# Shaping a helical minibinder against a J domain

A binder at this site must cover leucine, methionine and tyrosine side chains while accommodating the arginine, lysine and glutamate beside them. Burying nonpolar surface is generally favorable, whereas burying a charge without a partner is costly. The target is the J domain of J domain-containing protein 1 from Eremothecium gossypii.

Target sequence: TPYEVLGLVKTGVDARQLKKRYHELAKLYHPDTAGAAQQGLGEHERLRRFKLVNEAYALLSDASRRRMYDMYA

Starting minibinder, 82 residues: SSEAIDALFAEMMKIAAAAMKIGKKKSVKSALKLVKKETKKLTKKVKKNPDPVLAEFLLHITPLFKRYVERQLRKLERRRRQ

Computed backbone of the complex, before any changes:
Amino acid sequence: TPYEVLGLVKTGVDARQLKKRYHELAKLYHPDTAGAAQQGLGEHERLRRFKLVNEAYALLSDASRRRMYDMYA
Amino acid sequence: SSEAIDALFAEMMKIAAAAMKIGKKKSVKSALKLVKKETKKLTKKVKKNPDPVLAEFLLHITPLFKRYVERQLRKLERRRRQ
Repeated sequence: TPYEVLGLVKTGVDARQLKKRYHELAKLYHPDTAGAAQQGLGEHERLRRFKLVNEAYALLSDASRRRMYDMYA
Repeated sequence: SSEAIDALFAEMMKIAAAAMKIGKKKSVKSALKLVKKETKKLTKKVKKNPDPVLAEFLLHITPLFKRYVERQLRKLERRRRQ
């Protein structure tokens, strides 16, 4: 799920918590700002995770999109 | 990517509206056939997206909406039996 991609397991997360988690993961996987926590990940998997994090945030960061997803899931 | 997500939601809303209309006017059985057919078409369209990670992400979402519409049609069928 998009919540799992962001490392979140509950629907009680507010917009501020979503944004904070997004920025943490984006830094972790970003091709230009690779962190120490990238040890053991190949470049292809890191880029794949970066894209997934961006898509999950695109879905959940908009109130309308999030409401629709939560209704149907 | 947000355009692709919006497009998916728009297409699913069209499918849901058509299915509920058929379920009310004709039969739930006919509506379920429409949902199956239209979500199959939608799945093929999503698979054609040139970004394979985005396509995979959208393909994860599509069956959730299908199941939601199926649940609404089953609720409609139960009400008609009362």

Every complex described here is a computed model, and every outcome is a prediction drawn from such models, not a measurement.

Initially, binder helix 1 lays Ile5 and Phe9 against target Leu59 and its neighbors, and pairs Asp6 with target Arg65. Binder helix 3 runs from target Arg48 and Lys51 to target Met71 and Tyr72. Each round mutates the parent, meaning the best design so far.

1. The mutations p.Ser1Arg, p.Val53Glu and p.Phe65Met give a far poorer predicted binder. In the parent, terminal Ser1 hydrogen-bonds to target Glu55, while on helix 3 Val53 rests against target Lys51 and Leu52, and Phe65 against target Tyr72. The variant cannot be placed reliably. Lost nonpolar packing is a plausible cause, but the three effects cannot be separated.

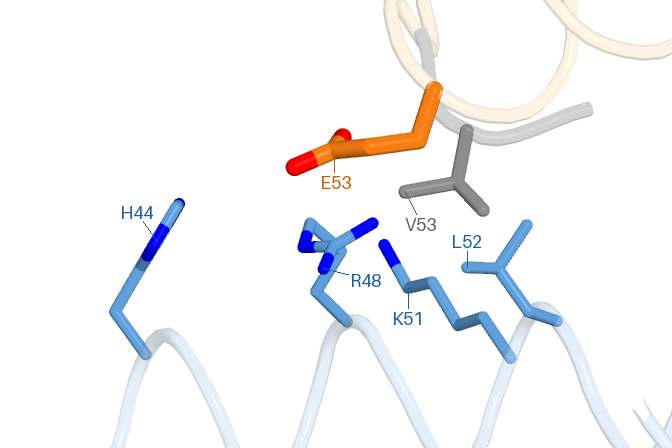
The p.Val53Glu site with target His44, Arg48, Lys51 and Leu52; close-ups show the old side chain in gray, the new in orange and target residues in blue. These views use one predicted model apiece and draw its polar contacts as dashes; the discussion ignores those that don't recur across predictions.

2. With p.Ser2Ala, p.Lys45Glu and p.His60Tyr, the modelled interface improves. On binder helix 3, His60 has no steady partner, whereas Tyr60 reaches target Thr1 and Tyr69. Binder Ala2 only grazes the target, Glu45 on helix 2 makes no lasting contact, and the Ser1 backbone gains a hydrogen bond to target Glu55. The larger ring offers a likely explanation, though it is not tested alone. All three mutations are carried forward.

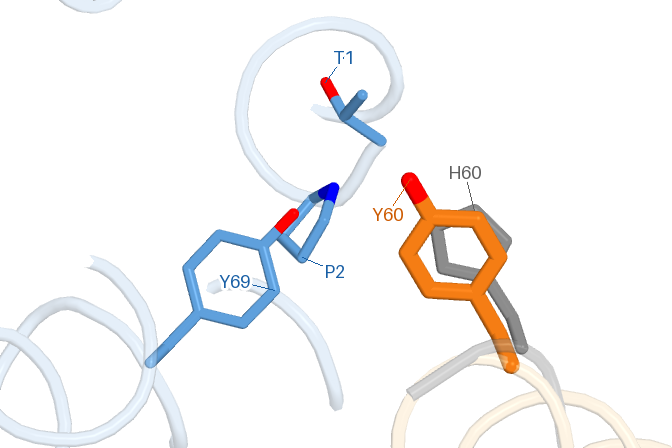
The p.His60Tyr site with target Thr1, Pro2 and Tyr69.

3. Combining p.Ala2Met, p.Phe9His and p.Tyr60Trp is expected to reduce affinity. Binder Phe9 covers target Leu59, Arg65, Met68 and Tyr72; the more polar histidine leaves Leu59 and Arg65, meets Met71 and hydrogen-bonds to Tyr72. Binder Trp60 trades target Thr1 for Leu59. The whole binder shifts, and its Ile5 abandons target Ala58 and Leu59. New contacts around target Ser64 apparently do not compensate, and the parent stays.

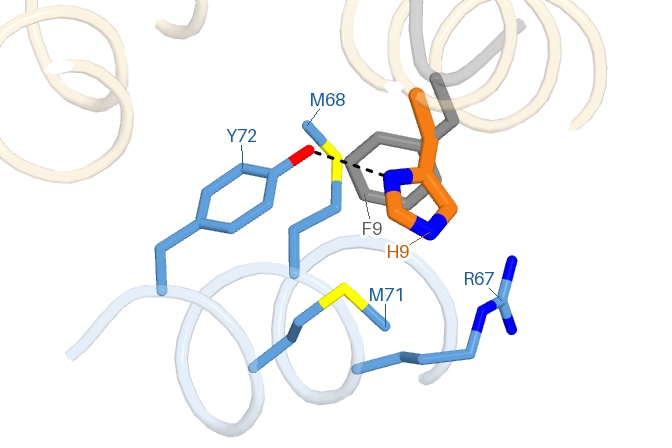
The p.Phe9His site with target Met68, Met71 and Tyr72, the old binder superimposed on the new pose.

4. A variant bearing p.Asp51Leu, p.Phe57Trp and p.Leu64Tyr is far inferior by the score. In the parent, loop residue Asp51 forms a salt bridge with target Lys51. On helix 3, Phe57 nestles among target Pro2, Glu55, Ala56 and Leu59, and Leu64 meets target Tyr69, Tyr72 and Ala73. No dependable complex emerges, so crowding by the larger rings and loss of the charge both remain possible causes.

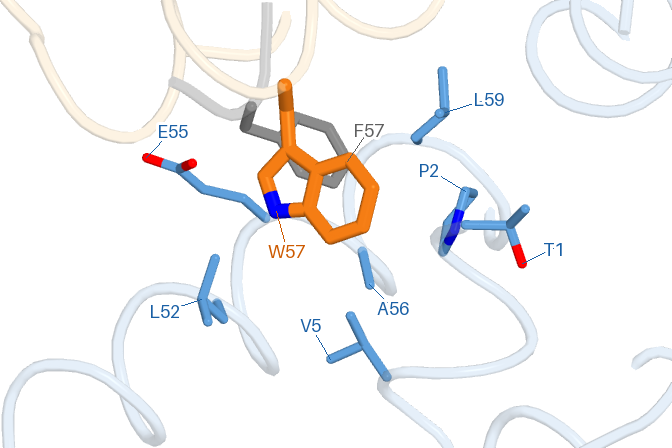
The p.Phe57Trp site with target Pro2, Leu52, Glu55, Ala56 and Leu59.

5. On its own, p.Asp51Ala is expected to reduce affinity sharply. Alanine removes the carboxylate that pairs with target Lys51, and the binder's placement becomes uncertain. The aspartate may matter through that pairing, or by stabilizing the start of binder helix 3, as aspartates just ahead of a helix often do. Its removal could also suffice to explain round 4.

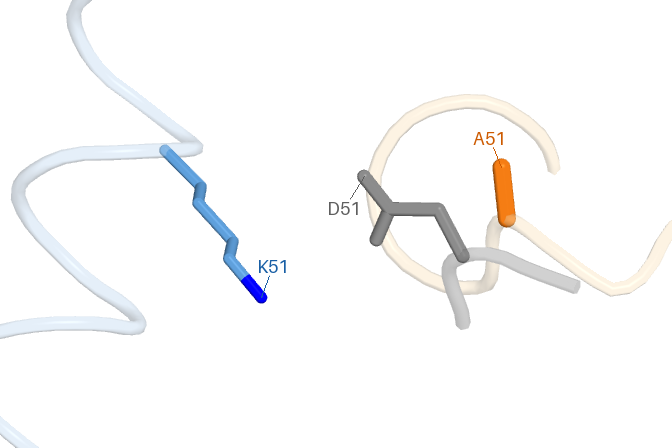
The p.Asp51Ala site with target Lys51.

6. The modelled interface deteriorates under p.Ser1Met and p.Ile61Leu. Binder Met1 lies along target Asn54, Glu55 and Ala58, replacing a backbone hydrogen bond to Glu55. On helix 3, Leu61 engages target Tyr69, where Ile61 only brushes target Leu59. Hydrogen bonds appear elsewhere, but binder Val53 loses target Arg48 and binder Tyr60 loses target Thr1. The gains seem not to repay the losses, so the parent is kept.

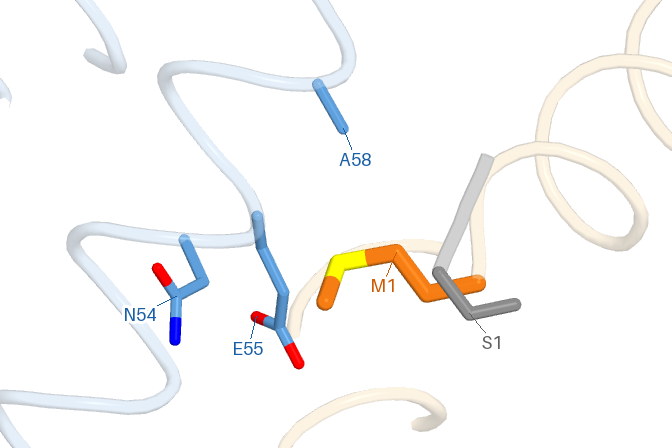
The p.Ser1Met site with target Asn54, Glu55 and Ala58.

7. Together, p.Asp6Lys, p.Tyr60Phe and p.Phe65Trp make a much poorer predicted binder. Lysine puts a positive charge where binder Asp6 pairs with target Arg65. Binder residue 60, beside target Thr1 and Tyr69, loses its hydroxyl, and residue 65, against target Tyr72, grows bulkier. Charge repulsion is a natural suspect, but there is no trustworthy model of the complex to check it against.

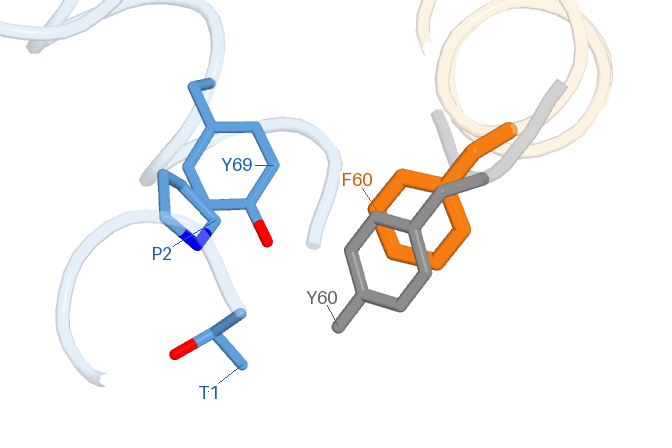
The p.Tyr60Phe site with target Thr1, Pro2 and Tyr69.

8. The set p.Ala2Gly, p.Phe9Tyr and p.Arg71Leu proves inferior by the score. Binder Tyr9 keeps target Met68 and Tyr72 but gives up Leu59 and Arg65, while Leu71 on helix 3 loses the arginine's faint touch on target Met71 and Tyr72. As in round 3, the binder shifts and its Ile5 leaves target Ala58 and Leu59. A polar group on ring 9 may suit this patch poorly, although both rounds also alter binder position 2.

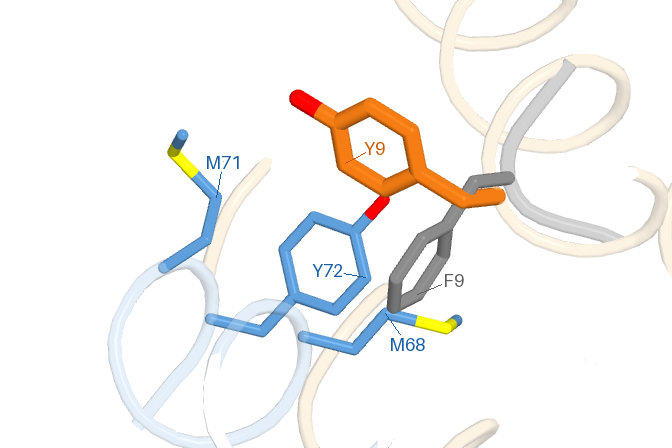
The p.Phe9Tyr site with target Met68, Met71 and Tyr72, the old binder superimposed on the new pose.

9. The single mutation p.Leu64Ile leaves predicted affinity about the same. Either isomer sits against target Tyr69, Tyr72 and Ala73, suggesting that the position tolerates different branching. Elsewhere, gains such as a hydrogen bond from binder Tyr60 to target Tyr69 appear to balance contacts lost by binder Ser1 and Ile5. The parent retains leucine.

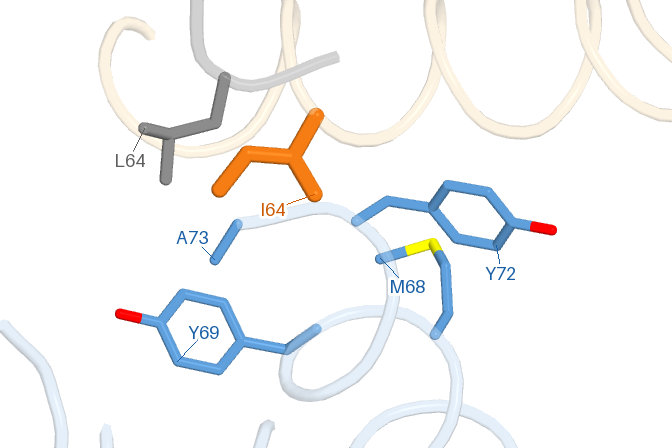
The p.Leu64Ile site with target Met68, Tyr69, Tyr72 and Ala73.

10. Introducing p.Phe9Glu and p.Tyr68Arg is expected to reduce affinity greatly. The parent's Phe9 spans the target surface from Leu59 to Tyr72, and its Tyr68, on helix 3, covers target Met71 and Tyr72. Both rings become charged side chains, and no convincing arrangement is found. Such groups probably pay heavily for shedding water against this largely nonpolar surface.

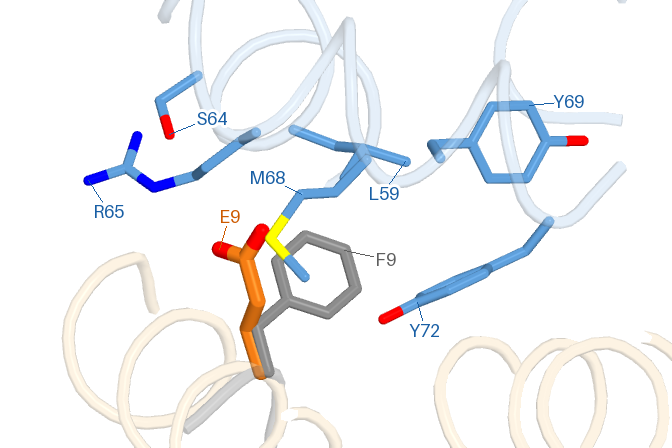
The p.Phe9Glu site with target Leu59, Arg65, Met68 and Tyr72, the variant overlaid on the parent's pose.

11. With p.Ala16His alone, the design is superior by the score and becomes the parent. Neither alanine nor histidine at this helix 1 position holds a steady contact with the target, so the contacts do not explain the gain.

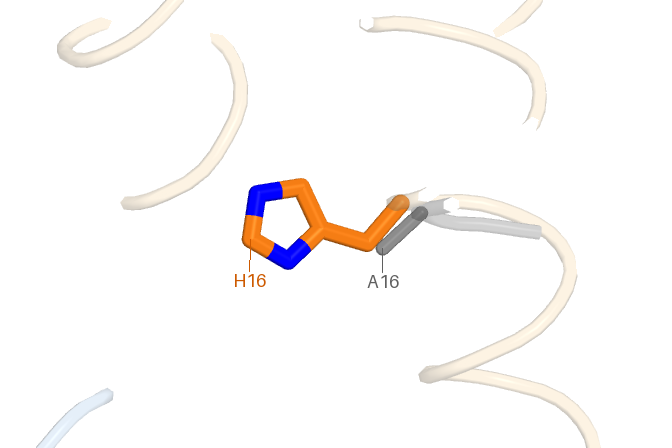
The p.Ala16His site, with no target residue near enough to draw.

12. The helix 3 mutations p.Glu56Asp, p.Phe57Tyr and p.Tyr60Ile yield a far poorer predicted binder. Aspartate shortens the side chain that forms a salt bridge with target Arg48. Tyrosine adds a hydroxyl to the ring lodged among target Pro2, Leu52, Ala56 and Leu59, and isoleucine replaces the ring lying on target Thr1, Pro2 and Tyr69. Any of these could spoil the fit, and the variant's position is too uncertain to tell which.

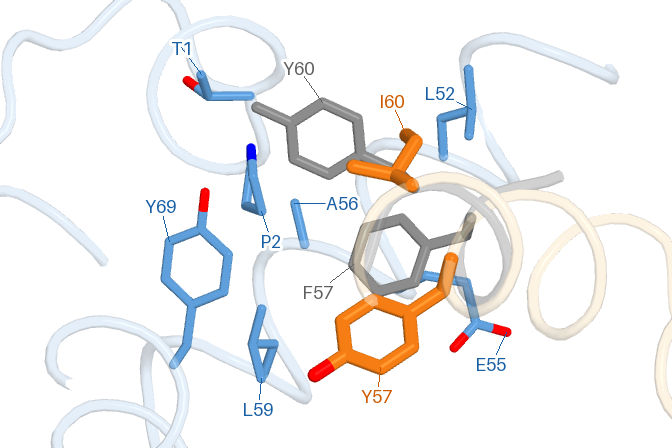
The p.Phe57Tyr and p.Tyr60Ile sites with target Thr1, Pro2, Leu52, Leu59 and Tyr69, the variant overlaid on the parent's pose.

13. After p.Asp51Ile and p.Val53Tyr, the modelled interface deteriorates severely. Binder Ile51 loses the salt bridge to target Lys51 and finds no other partner. Binder Tyr53 meets target Lys51 and Glu55, giving up valine's contacts with Arg48 and Leu52, and packing thins at binder Phe57, Tyr60 and Leu64. Given round 5, losing the aspartate may be enough, leaving the tyrosine's share unknown.

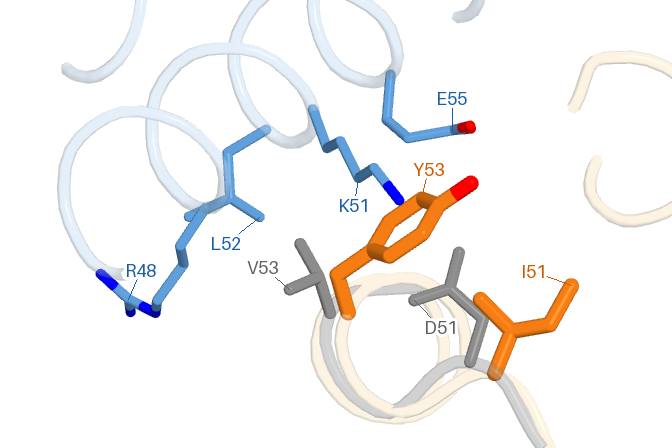
The p.Val53Tyr and p.Asp51Ile sites with target Arg48, Lys51, Leu52 and Glu55.

14. Pairing p.Met12Gly with p.Pro52Glu is expected to enhance affinity, and both pass into the parent. On helix 1, glycine gives up most of methionine's contact with target Tyr72, but binder Met13 and His16 now settle against that ring, with His16 also hydrogen-bonding to it. Removing bulk may let these neighbors approach, although Glu52, at the start of helix 3, could contribute without any steady target contact. Binder Ile5 and Phe9 lose target Arg65, and the salt bridge from binder Asp51 to target Lys51 disappears. That bridge alone therefore seems insufficient to explain the aspartate's value.

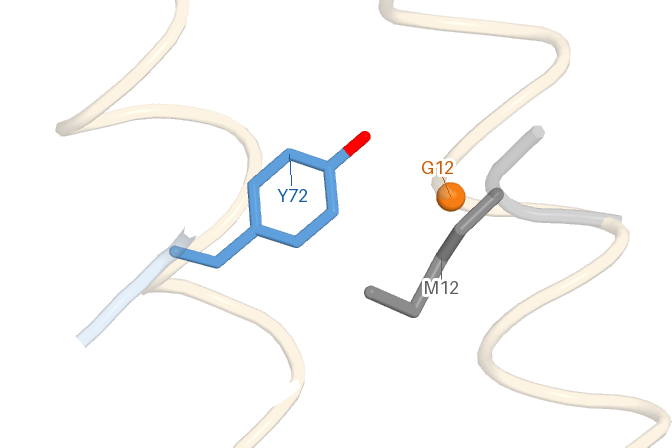
The p.Met12Gly site with target Tyr72.

15. The variant with p.Phe9Tyr and p.Val53Ile is far inferior by the score. In the parent, Phe9 contacts target Leu59, Met68, Tyr69 and Tyr72, and Val53 fits against target Arg48, Lys51 and Leu52. Adding just a hydroxyl and a methylene leaves no reliable complex. This agrees with a preference for a nonpolar ring at binder position 9, though crowding at 53 is also possible.

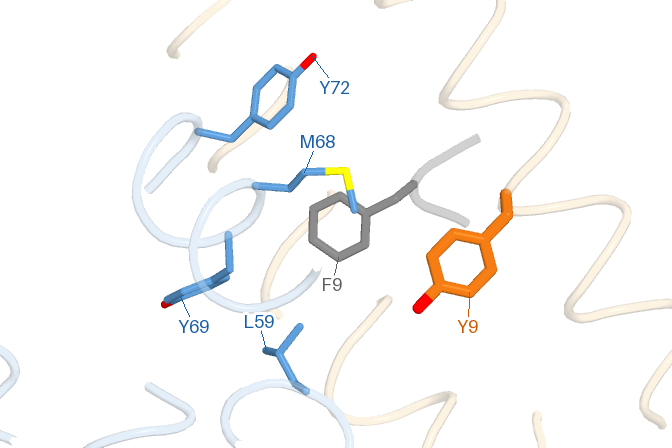
The p.Phe9Tyr site with target Leu59, Met68, Tyr69 and Tyr72, the variant overlaid on the parent's pose.

16. Adding p.Ile5Phe and p.Ala18Lys to helix 1 produces a poorer predicted binder. Binder Phe5 keeps isoleucine's contacts with target Ala58 and Leu59 and adds Glu55 and Arg65, while residue 18 has no steady partner in either form. However, binder Met13 and His16 release target Tyr72, and binder Asp51 approaches the like charge of target Glu55. Extra bulk at one end of the helix may unseat the other, and the parent stands.

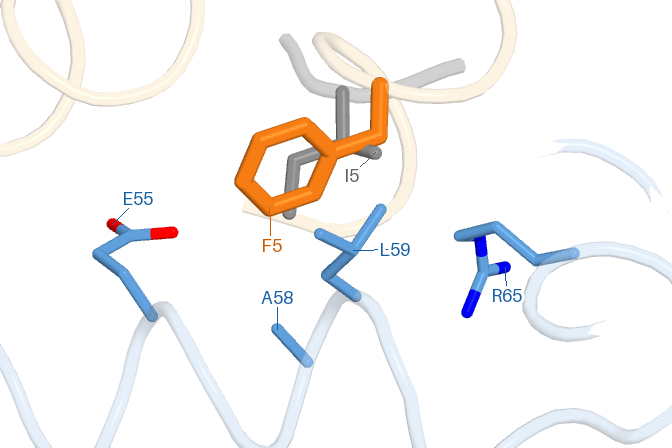
The p.Ile5Phe site with target Glu55, Ala58, Leu59 and Arg65.

The best design overall comes from round 14 and is a far better predicted binder than the start, with a confidently modelled interface. It carries p.Ser2Ala, p.Met12Gly, p.Ala16His, p.Lys45Glu, p.Pro52Glu and p.His60Tyr.

Final sequence: SAEAIDALFAEGMKIHAAAMKIGKKKSVKSALKLVKKETKKLTKEVKKNPDEVLAEFLLYITPLFKRYVERQLRKLERRRRQ

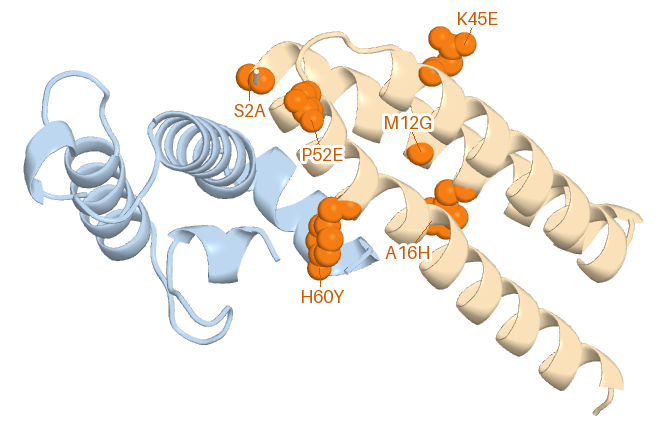
The whole final complex, with the target pale blue, the binder pale orange and side chains that differ from the start as orange spheres.

The predictions favor a nonpolar center, with binder Ile5, Phe9 and Phe57 gathered around target Leu59, flanked by compact Val53 at target Leu52 and Tyr60 at target Thr1 and Pro2. They also favor surrounding target Tyr72 with binder Met13, Phe65, Tyr68, a hydrogen-bonding His16, and leucine or isoleucine at 64, perhaps helped by a small residue at 12. At the edges, the preferred design keeps acidic Asp6 and Glu56 opposite target Arg65 and Arg48, and Asp51 ahead of helix 3.

The clearest thing to avoid is a nonpolar replacement for binder Asp51. Polar or charged groups at binder position 9, a positive charge at 6, and larger side chains at 5, 53 or 57 also accompany poorer predictions, although each appears only alongside other mutations.